# Swapping residues in a minibinder against a thaumatin-like protein

The target is a thaumatin-like protein from rosids: MQLDSISETTAPSYFDGAGRGRCQQYNYLDFFDIFLVDGFNVPMDFSPTSNGCTKGIRCTADINGQCPNQLRAQWGCNNPCTVFRTDQYCCNSGSCGPTDLSRLFKDRCPSAYSYLKDDPTSTFTCPGGTNYRVVFCL

The starting minibinder is: QLIRVPEELEDGEELYVSLLRFKGRRYASARLYDADGGLLAERVFDEDGKEVDPSSFDEDSSAFFAEVRLRRTDPSKKRDDIEVV

Here is the predicted structure of the unmutated complex.
Amino acid sequence: MQLDSISETTAPSYFDGAGRGRCQQYNYLDFFDIFLVDGFNVPMDFSPTSNGCTKGIRCTADINGQCPNQLRAQWGCNNPCTVFRTDQYCCNSGSCGPTDLSRLFKDRCPSAYSYLKDDPTSTFTCPGGTNYRVVFCL
Amino acid sequence: QLIRVPEELEDGEELYVSLLRFKGRRYASARLYDADGGLLAERVFDEDGKEVDPSSFDEDSSAFFAEVRLRRTDPSKKRDDIEVV
Repeated sequence: MQLDSISETTAPSYFDGAGRGRCQQYNYLDFFDIFLVDGFNVPMDFSPTSNGCTKGIRCTADINGQCPNQLRAQWGCNNPCTVFRTDQYCCNSGSCGPTDLSRLFKDRCPSAYSYLKDDPTSTFTCPGGTNYRVVFCL
Repeated sequence: QLIRVPEELEDGEELYVSLLRFKGRRYASARLYDADGGLLAERVFDEDGKEVDPSSFDEDSSAFFAEVRLRRTDPSKKRDDIEVV
């Protein structure tokens, strides 16, 4: 699966020193990640393909085969937030940390979000307007 | 499988790309959300890359699991410090 283009900006300005422009053209970043907080069903690769941006994300471990019974689903492995719906797992109050259940995802895919506040190890950036490729089932 | 995404994302919008299983078949879903979490648009594609009508899917009969997210933000907002408390 291939993403051809992500949009640049909605209100670009290209002028510098004359009051506008250059900041908009140079200031936008794309943030991208693999997001397991809704669960896992198949291996994935999510990689940039332009702007000289080369660092992609891959999650290819056998999470389904090692899924705890309480998280098993027909087509994959649920994140504990989906199953238990508590603040601890879903971070509804905005204050949460990793749990034994979220670590099952994180240990197998260290660069993917395993819980909602997993930002430091899970989000990646490229310049705004970079193209990407998403591969499922690899 | 190839998904075409909208050319523009406004500040604070997030695009999710997910694999959806529905009635034994696989589909790719692209969902665009605004900064407040409201769904702005959804496009769904079959295994051949042909777009299908998202309204024909019942999320209760399928599962959205592992997803990738793409979001674009104003770099000044990045520096202006959305602190996670």

All structures and binding changes here are computed predictions, not lab measurements.

1. Q: Does binding survive the binder swap Glu67Ser intact? A: Yes, and it is predicted to improve. Glu67 sits on strand 5, close to the target's Asp38, another negative charge. Serine keeps the backbone hydrogen bond to target Phe35 and probably relieves that repulsion, though the pose also shifts. This design becomes the parent, the one later swaps build on and are compared with.

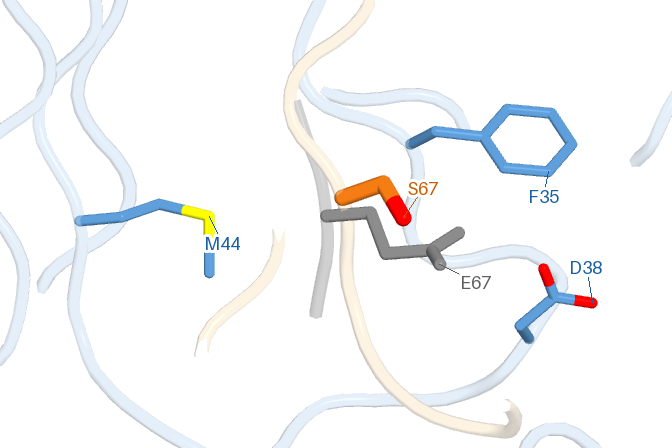
Glu67Ser near target Phe35, Asp38 and Met44, with the old side chain gray, the new one orange and target residues blue. Dashes in these pictures mark polar contacts in a single prediction; the description keeps to bonds found in a majority of the models.

2. Q: How is binding affected by Ala66Thr? A: Negatively, in the prediction. This loop alanine rests against target Met44 and makes a backbone hydrogen bond with Gly39. Threonine trades that bond for contact with target Leu36 and hydrogen bonds to Asn41. Its polar, branched side chain may suit the spot poorly despite the added bonds. The parent stays.

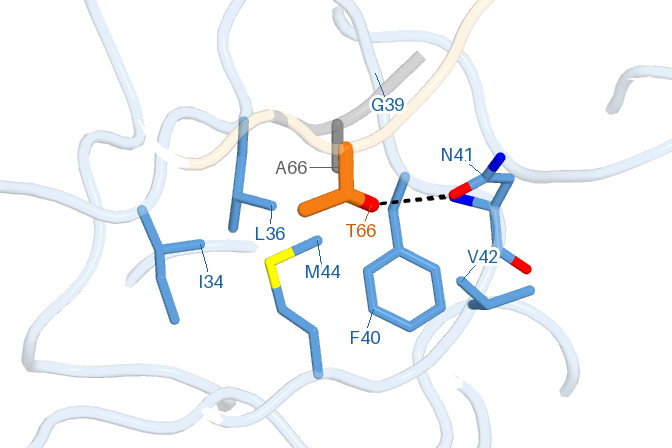
Ala66Thr among target Leu36, Gly39, Asn41 and Met44.

3. Q: What should we expect Gln1Tyr to do to binding? A: Probably weaken it greatly. The binder's first residue loses its backbone hydrogen bond with target Phe136, and tyrosine only grazes Val134 through Phe136 on that strand. The pose shifts, perhaps because an anchor is gone. The swap is dropped.

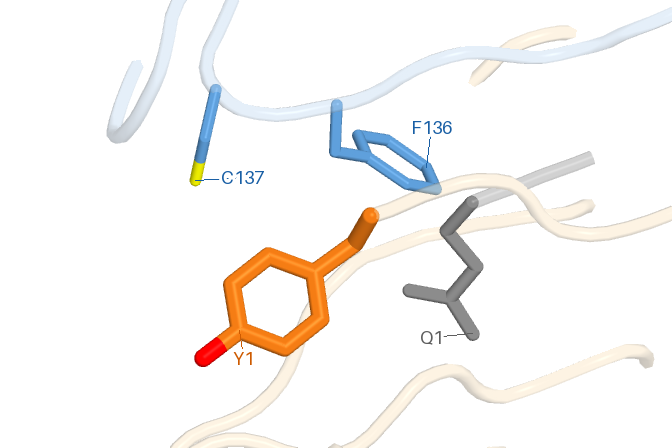
Gln1Tyr beside target Phe136 and Cys137.

4. Q: Would a design with Ser18Glu and Arg69Met be preferred over the parent? A: No, the parent is predicted to bind far better. Binder position 18, on strand 2, only brushes target Phe136 either way. On strand 5, methionine keeps Arg69's backbone bond to target Asp33 but loses the salt bridge there and the packing against Phe35. Those losses are plausible causes, but the pose moves and neither swap is tested alone.

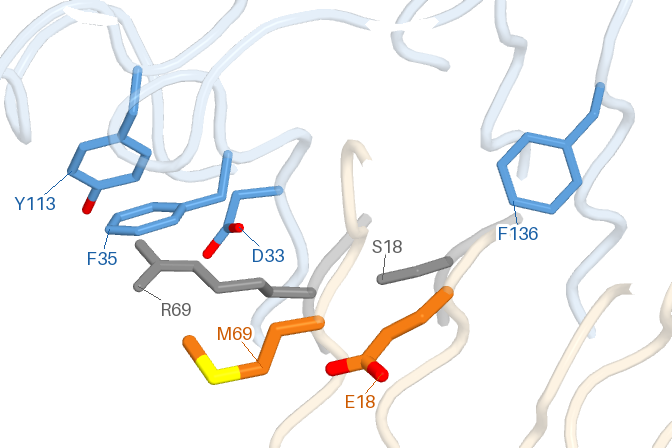
Arg69Met and Ser18Glu with target Asp33, Phe35 and Phe136.

5. Q: Is binding lower or higher after Leu19Arg and Ser67Tyr? A: Much lower, as modelled, so the parent stays. On strand 2, Arg19 still meets target Phe136 but gives up leucine's contact with Val42 and hydrogen bond to Asn41. Tyr67 adds packing against target Phe35 and Asp38, and the pose shifts. A charge on a greasy patch, extra bulk at 67, or both could be responsible.

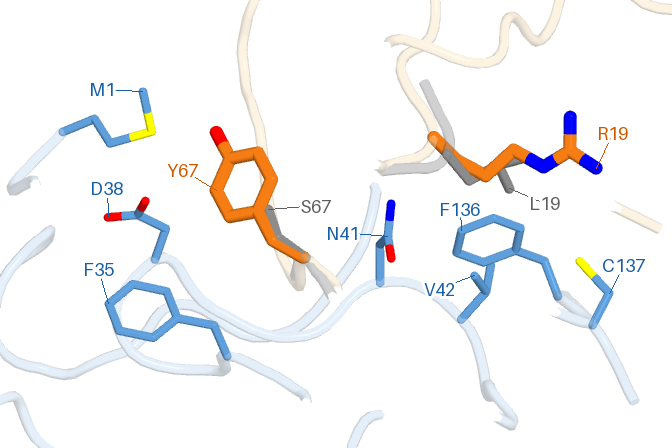
Ser67Tyr and Leu19Arg with target Phe35, Asp38, Val42 and Phe136.

6. Q: Does binding survive Asp80Leu and Glu83Val intact? A: Yes, and the predicted gain is large. Neither acidic residue on the binder's strand 6 has a lasting target contact. In a shifted pose, Leu80 lies against target Tyr132 and Arg133, while Val83 meets target Arg133 and Val135 and pairs its backbone with Val134 and Phe136. Together, the hydrophobic replacements seem to help the two strands zip up. Both carry forward into the new parent.

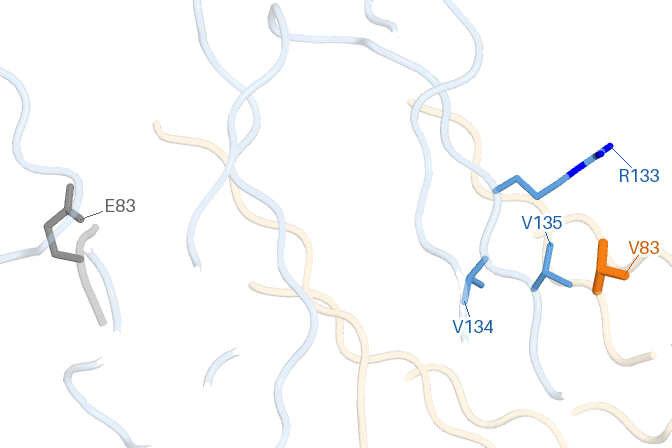
Glu83Val beside target Arg133, Val134 and Val135, with the old binder laid onto the new pose.

7. Q: How does Phe65Ile affect binding? A: It is predicted to weaken it. This loop phenylalanine touches target Gly39, Phe40, Asn41, Ala73 and Trp75. Isoleucine no longer reaches Ala73, which suggests that a broad aromatic ring covers the patch better than a short branched chain. The parent keeps Phe65.

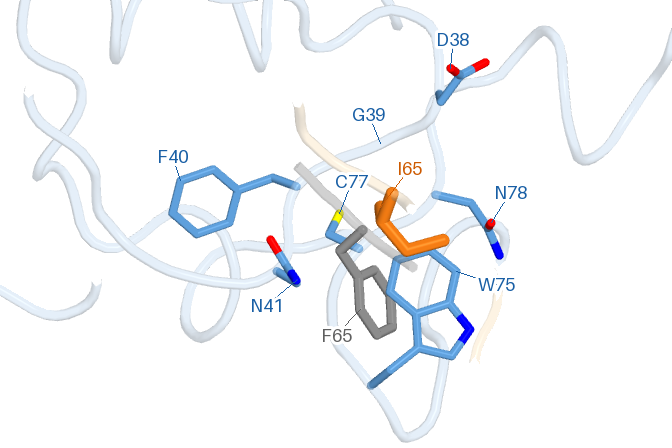
Phe65Ile among target Gly39, Phe40, Asn41 and Trp75.

8. Q: What would you expect from Ala66Pro with Arg72Ser? A: Probably no real change in binding. Proline touches more of the target's loop from Gly39 to Asn41 but loses alanine's backbone bond to Gly39. At the end of strand 5, Ser72 replaces a salt bridge to target Asp30 with a hydrogen bond. Gains and losses may cancel, and the parent stays.

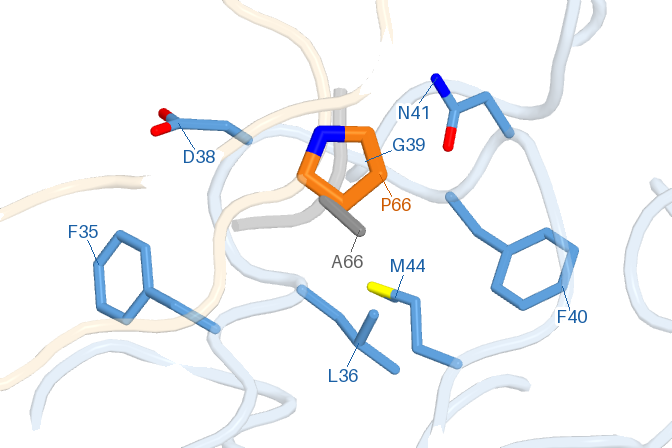
Ala66Pro beside target Gly39, Phe40, Asn41 and Met44.

9. Q: Would Leu19Ile with Ile82Val be preferred for engaging the target? A: No, the parent's computed binding is better. Binder residue 19 still touches target Val42 and Phe136, and residue 82, on strand 6, still touches target Val134 and Phe136. With the same partners before and after, these contacts do not explain the decline.

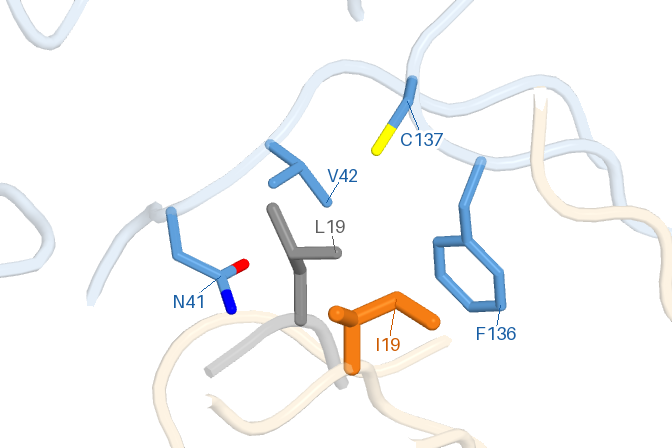
Leu19Ile near target Asn41, Val42 and Phe136.

10. Q: Is binding lower or higher after Arg72Ser and Arg79Leu? A: Higher, by prediction. Ser72 again hydrogen-bonds to target Asp30, and nearby binder Asp74 gains contacts with target Gly128 and Gly129. On strand 6, Leu79 retains arginine's bonds to target Asn131 and Tyr132. Arg72Ser brings no net gain in design 8, but it has a different companion there, so neither swap can take sole credit. This is the new parent.

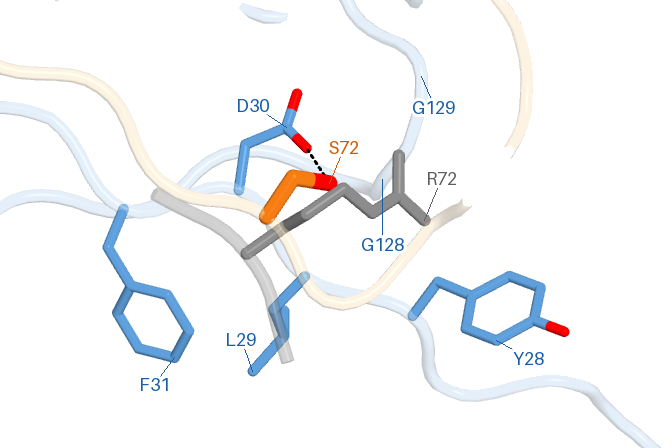
Arg72Ser near target Leu29, Asp30, Gly128 and Gly129.

11. Q: Does binding survive Phe64Asn intact? A: Yes, it is predicted to stay about level. The loop phenylalanine only skims target Asp38. Asparagine gains a backbone bond with target Phe40, while binder Phe65 loses contact with target Gly39, Asn41 and Ala73, possibly an even trade. The swap is not kept.

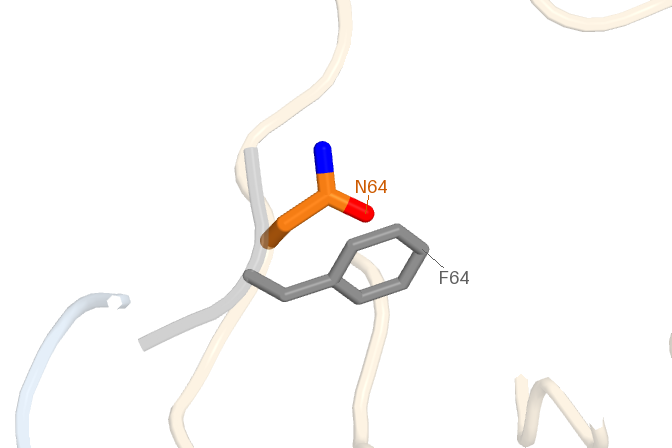
Phe64Asn, with no target residue close enough to be drawn.

12. Q: How is binding affected by Leu19Arg and Leu70Lys? A: Very negatively, as modelled. Arg19 keeps leucine's partners this time, but the binder takes a different pose. On strand 5, Leu70 rests against target Tyr132, whereas lysine finds no stable partner. Both swaps put charge where hydrophobic packing was, a likely cost that cannot be divided between them. The parent stands.

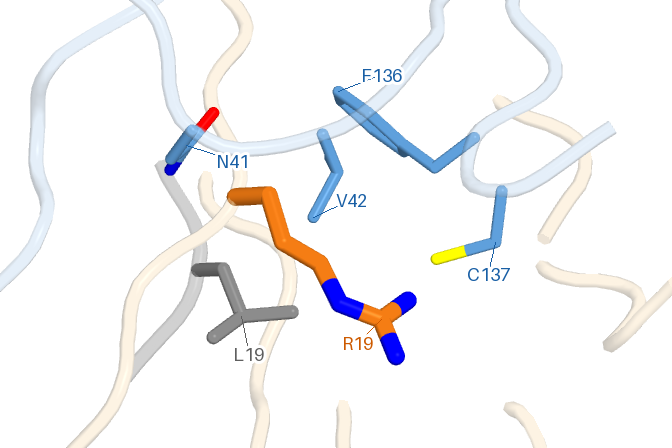
Leu19Arg near target Asn41, Val42 and Phe136, with the old binder laid onto the new pose.

13. Q: What are Val68Tyr and Asp81Trp expected to do to binding? A: Probably weaken it sharply. Val68, on strand 5, nestles against target Phe46 and Val134, and tyrosine loses both, perhaps because it is too large. On strand 6, Trp81 keeps the backbone pairing but forfeits aspartate's salt bridge with target Arg133. Either loss could matter, and neither swap is kept.

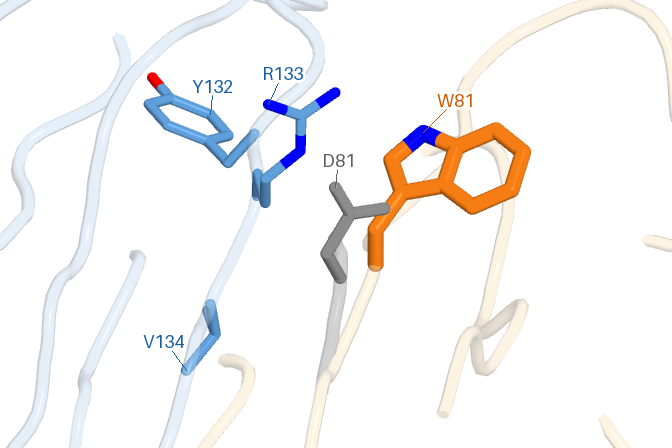
Asp81Trp beside target Tyr132, Arg133 and Val134, with the old binder laid onto the new pose.

14. Q: Would Arg26Tyr with Ala66Phe be preferred over the parent? A: No, neither design is predicted to bind better. On strand 3, binder position 26 loses a faint contact with target Cys137. Phe66 spreads over the target's loop from Leu36 to Asn41, but binder Leu19 lets go of target Asn41 and Val42. The parent stays, though this tolerance of a large ring suggests that size alone is not threonine's problem in design 2.

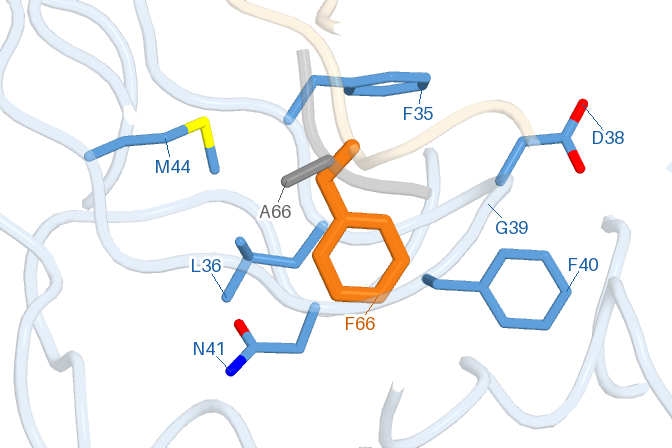
Ala66Phe among target Leu36, Asp38, Phe40 and Met44.

15. Q: Is binding lower or higher after Asp74Gly and Leu79Val? A: Neither, as the prediction is essentially the same. Glycine gives up the loop aspartate's contacts with target Gly128 and Gly129, while Val79 preserves the bonds to target Asn131 and Tyr132. A new salt bridge from binder Lys78 to target Asp30 may compensate. The parent is unchanged.

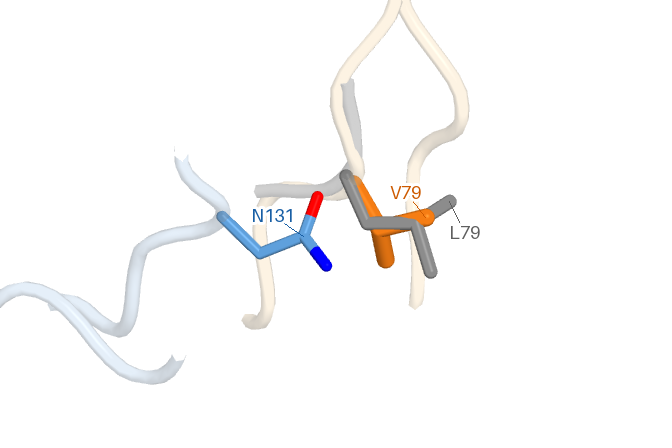
Leu79Val beside target Asn131.

16. Q: Does binding survive Asp81Ala and Ile82Ala intact? A: No, it is predicted to weaken greatly. Ala81 holds its backbone bonds with target Tyr132 and Val134 but loses the salt bridge to Arg133. Ala82 hardly reaches target Val134, where isoleucine presses on both it and Phe136. Backbone pairing apparently needs side-chain support here, so the parent remains.

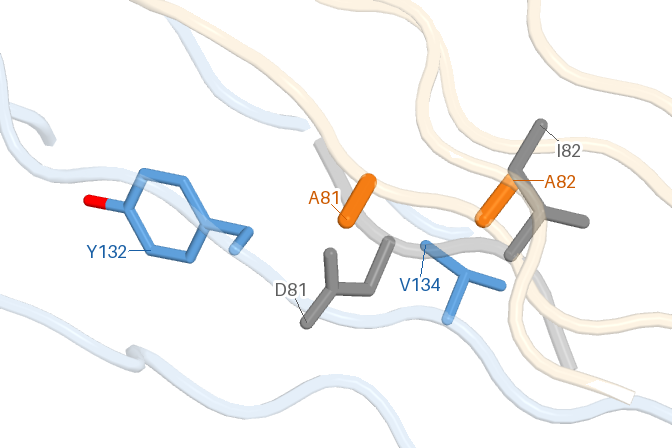
Asp81Ala and Ile82Ala beside target Tyr132 and Val134, with the old binder laid onto the new pose.

17. Q: What should we expect Arg26Val to do to binding? A: Probably nothing. Arginine only grazes target Cys137, and valine makes no lasting contact, consistent with a peripheral position. Binder Leu19 loses the same contacts as in design 14, so that rearrangement does not require Phe66. The swap is not carried forward.

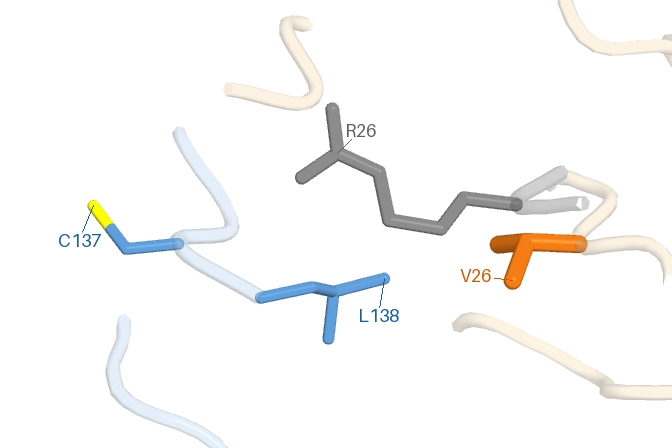
Arg26Val near target Cys137 and Leu138.

The best overall is design 10, which carries Glu67Ser, Arg72Ser, Arg79Leu, Asp80Leu and Glu83Val and is predicted to bind far better than the start. Its sequence is: QLIRVPEELEDGEELYVSLLRFKGRRYASARLYDADGGLLAERVFDEDGKEVDPSSFDEDSSAFFASVRLRSTDPSKKLLDIVVV

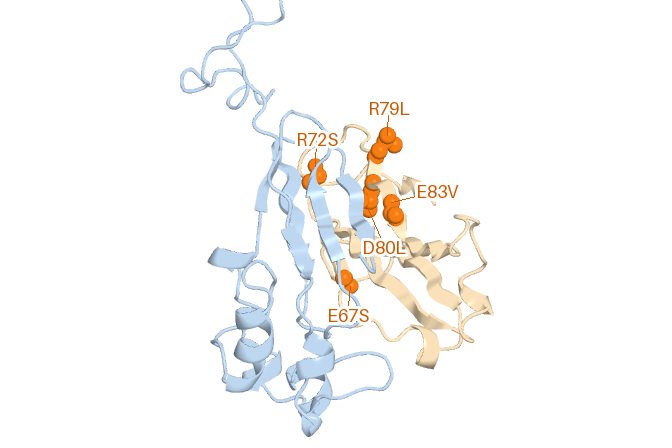
The final complex, with the target pale blue, the binder pale orange and side chains that differ from the start as orange spheres.

The predictions favor a binder that pairs backbones along two target stretches: strand 5 and its adjoining loop with Leu29 through Phe35, and strand 6 with Tyr132 through Phe136. On binder strand 5, they favor compact, hydrophobic Val68 and Leu70, a positive Arg69 facing target Asp33, and a small, neutral residue at 67. On strand 6, they favor hydrophobic side chains at 80, 82 and 83, with Asp81 facing target Arg133. Binder Leu19 and an aromatic Phe65 add packing beside the strands. Many of these preferences rest on paired swaps, so their individual weights are uncertain.

Binder positions 26, 64, 74 and 79 look more forgiving. The predictions argue against an acid beside target Asp38, threonine at binder position 66, charges replacing the leucines at 19 and 70, and trimming 81 and 82 together. Extra contacts at one residue are no guarantee of better predicted binding, especially when others are lost nearby.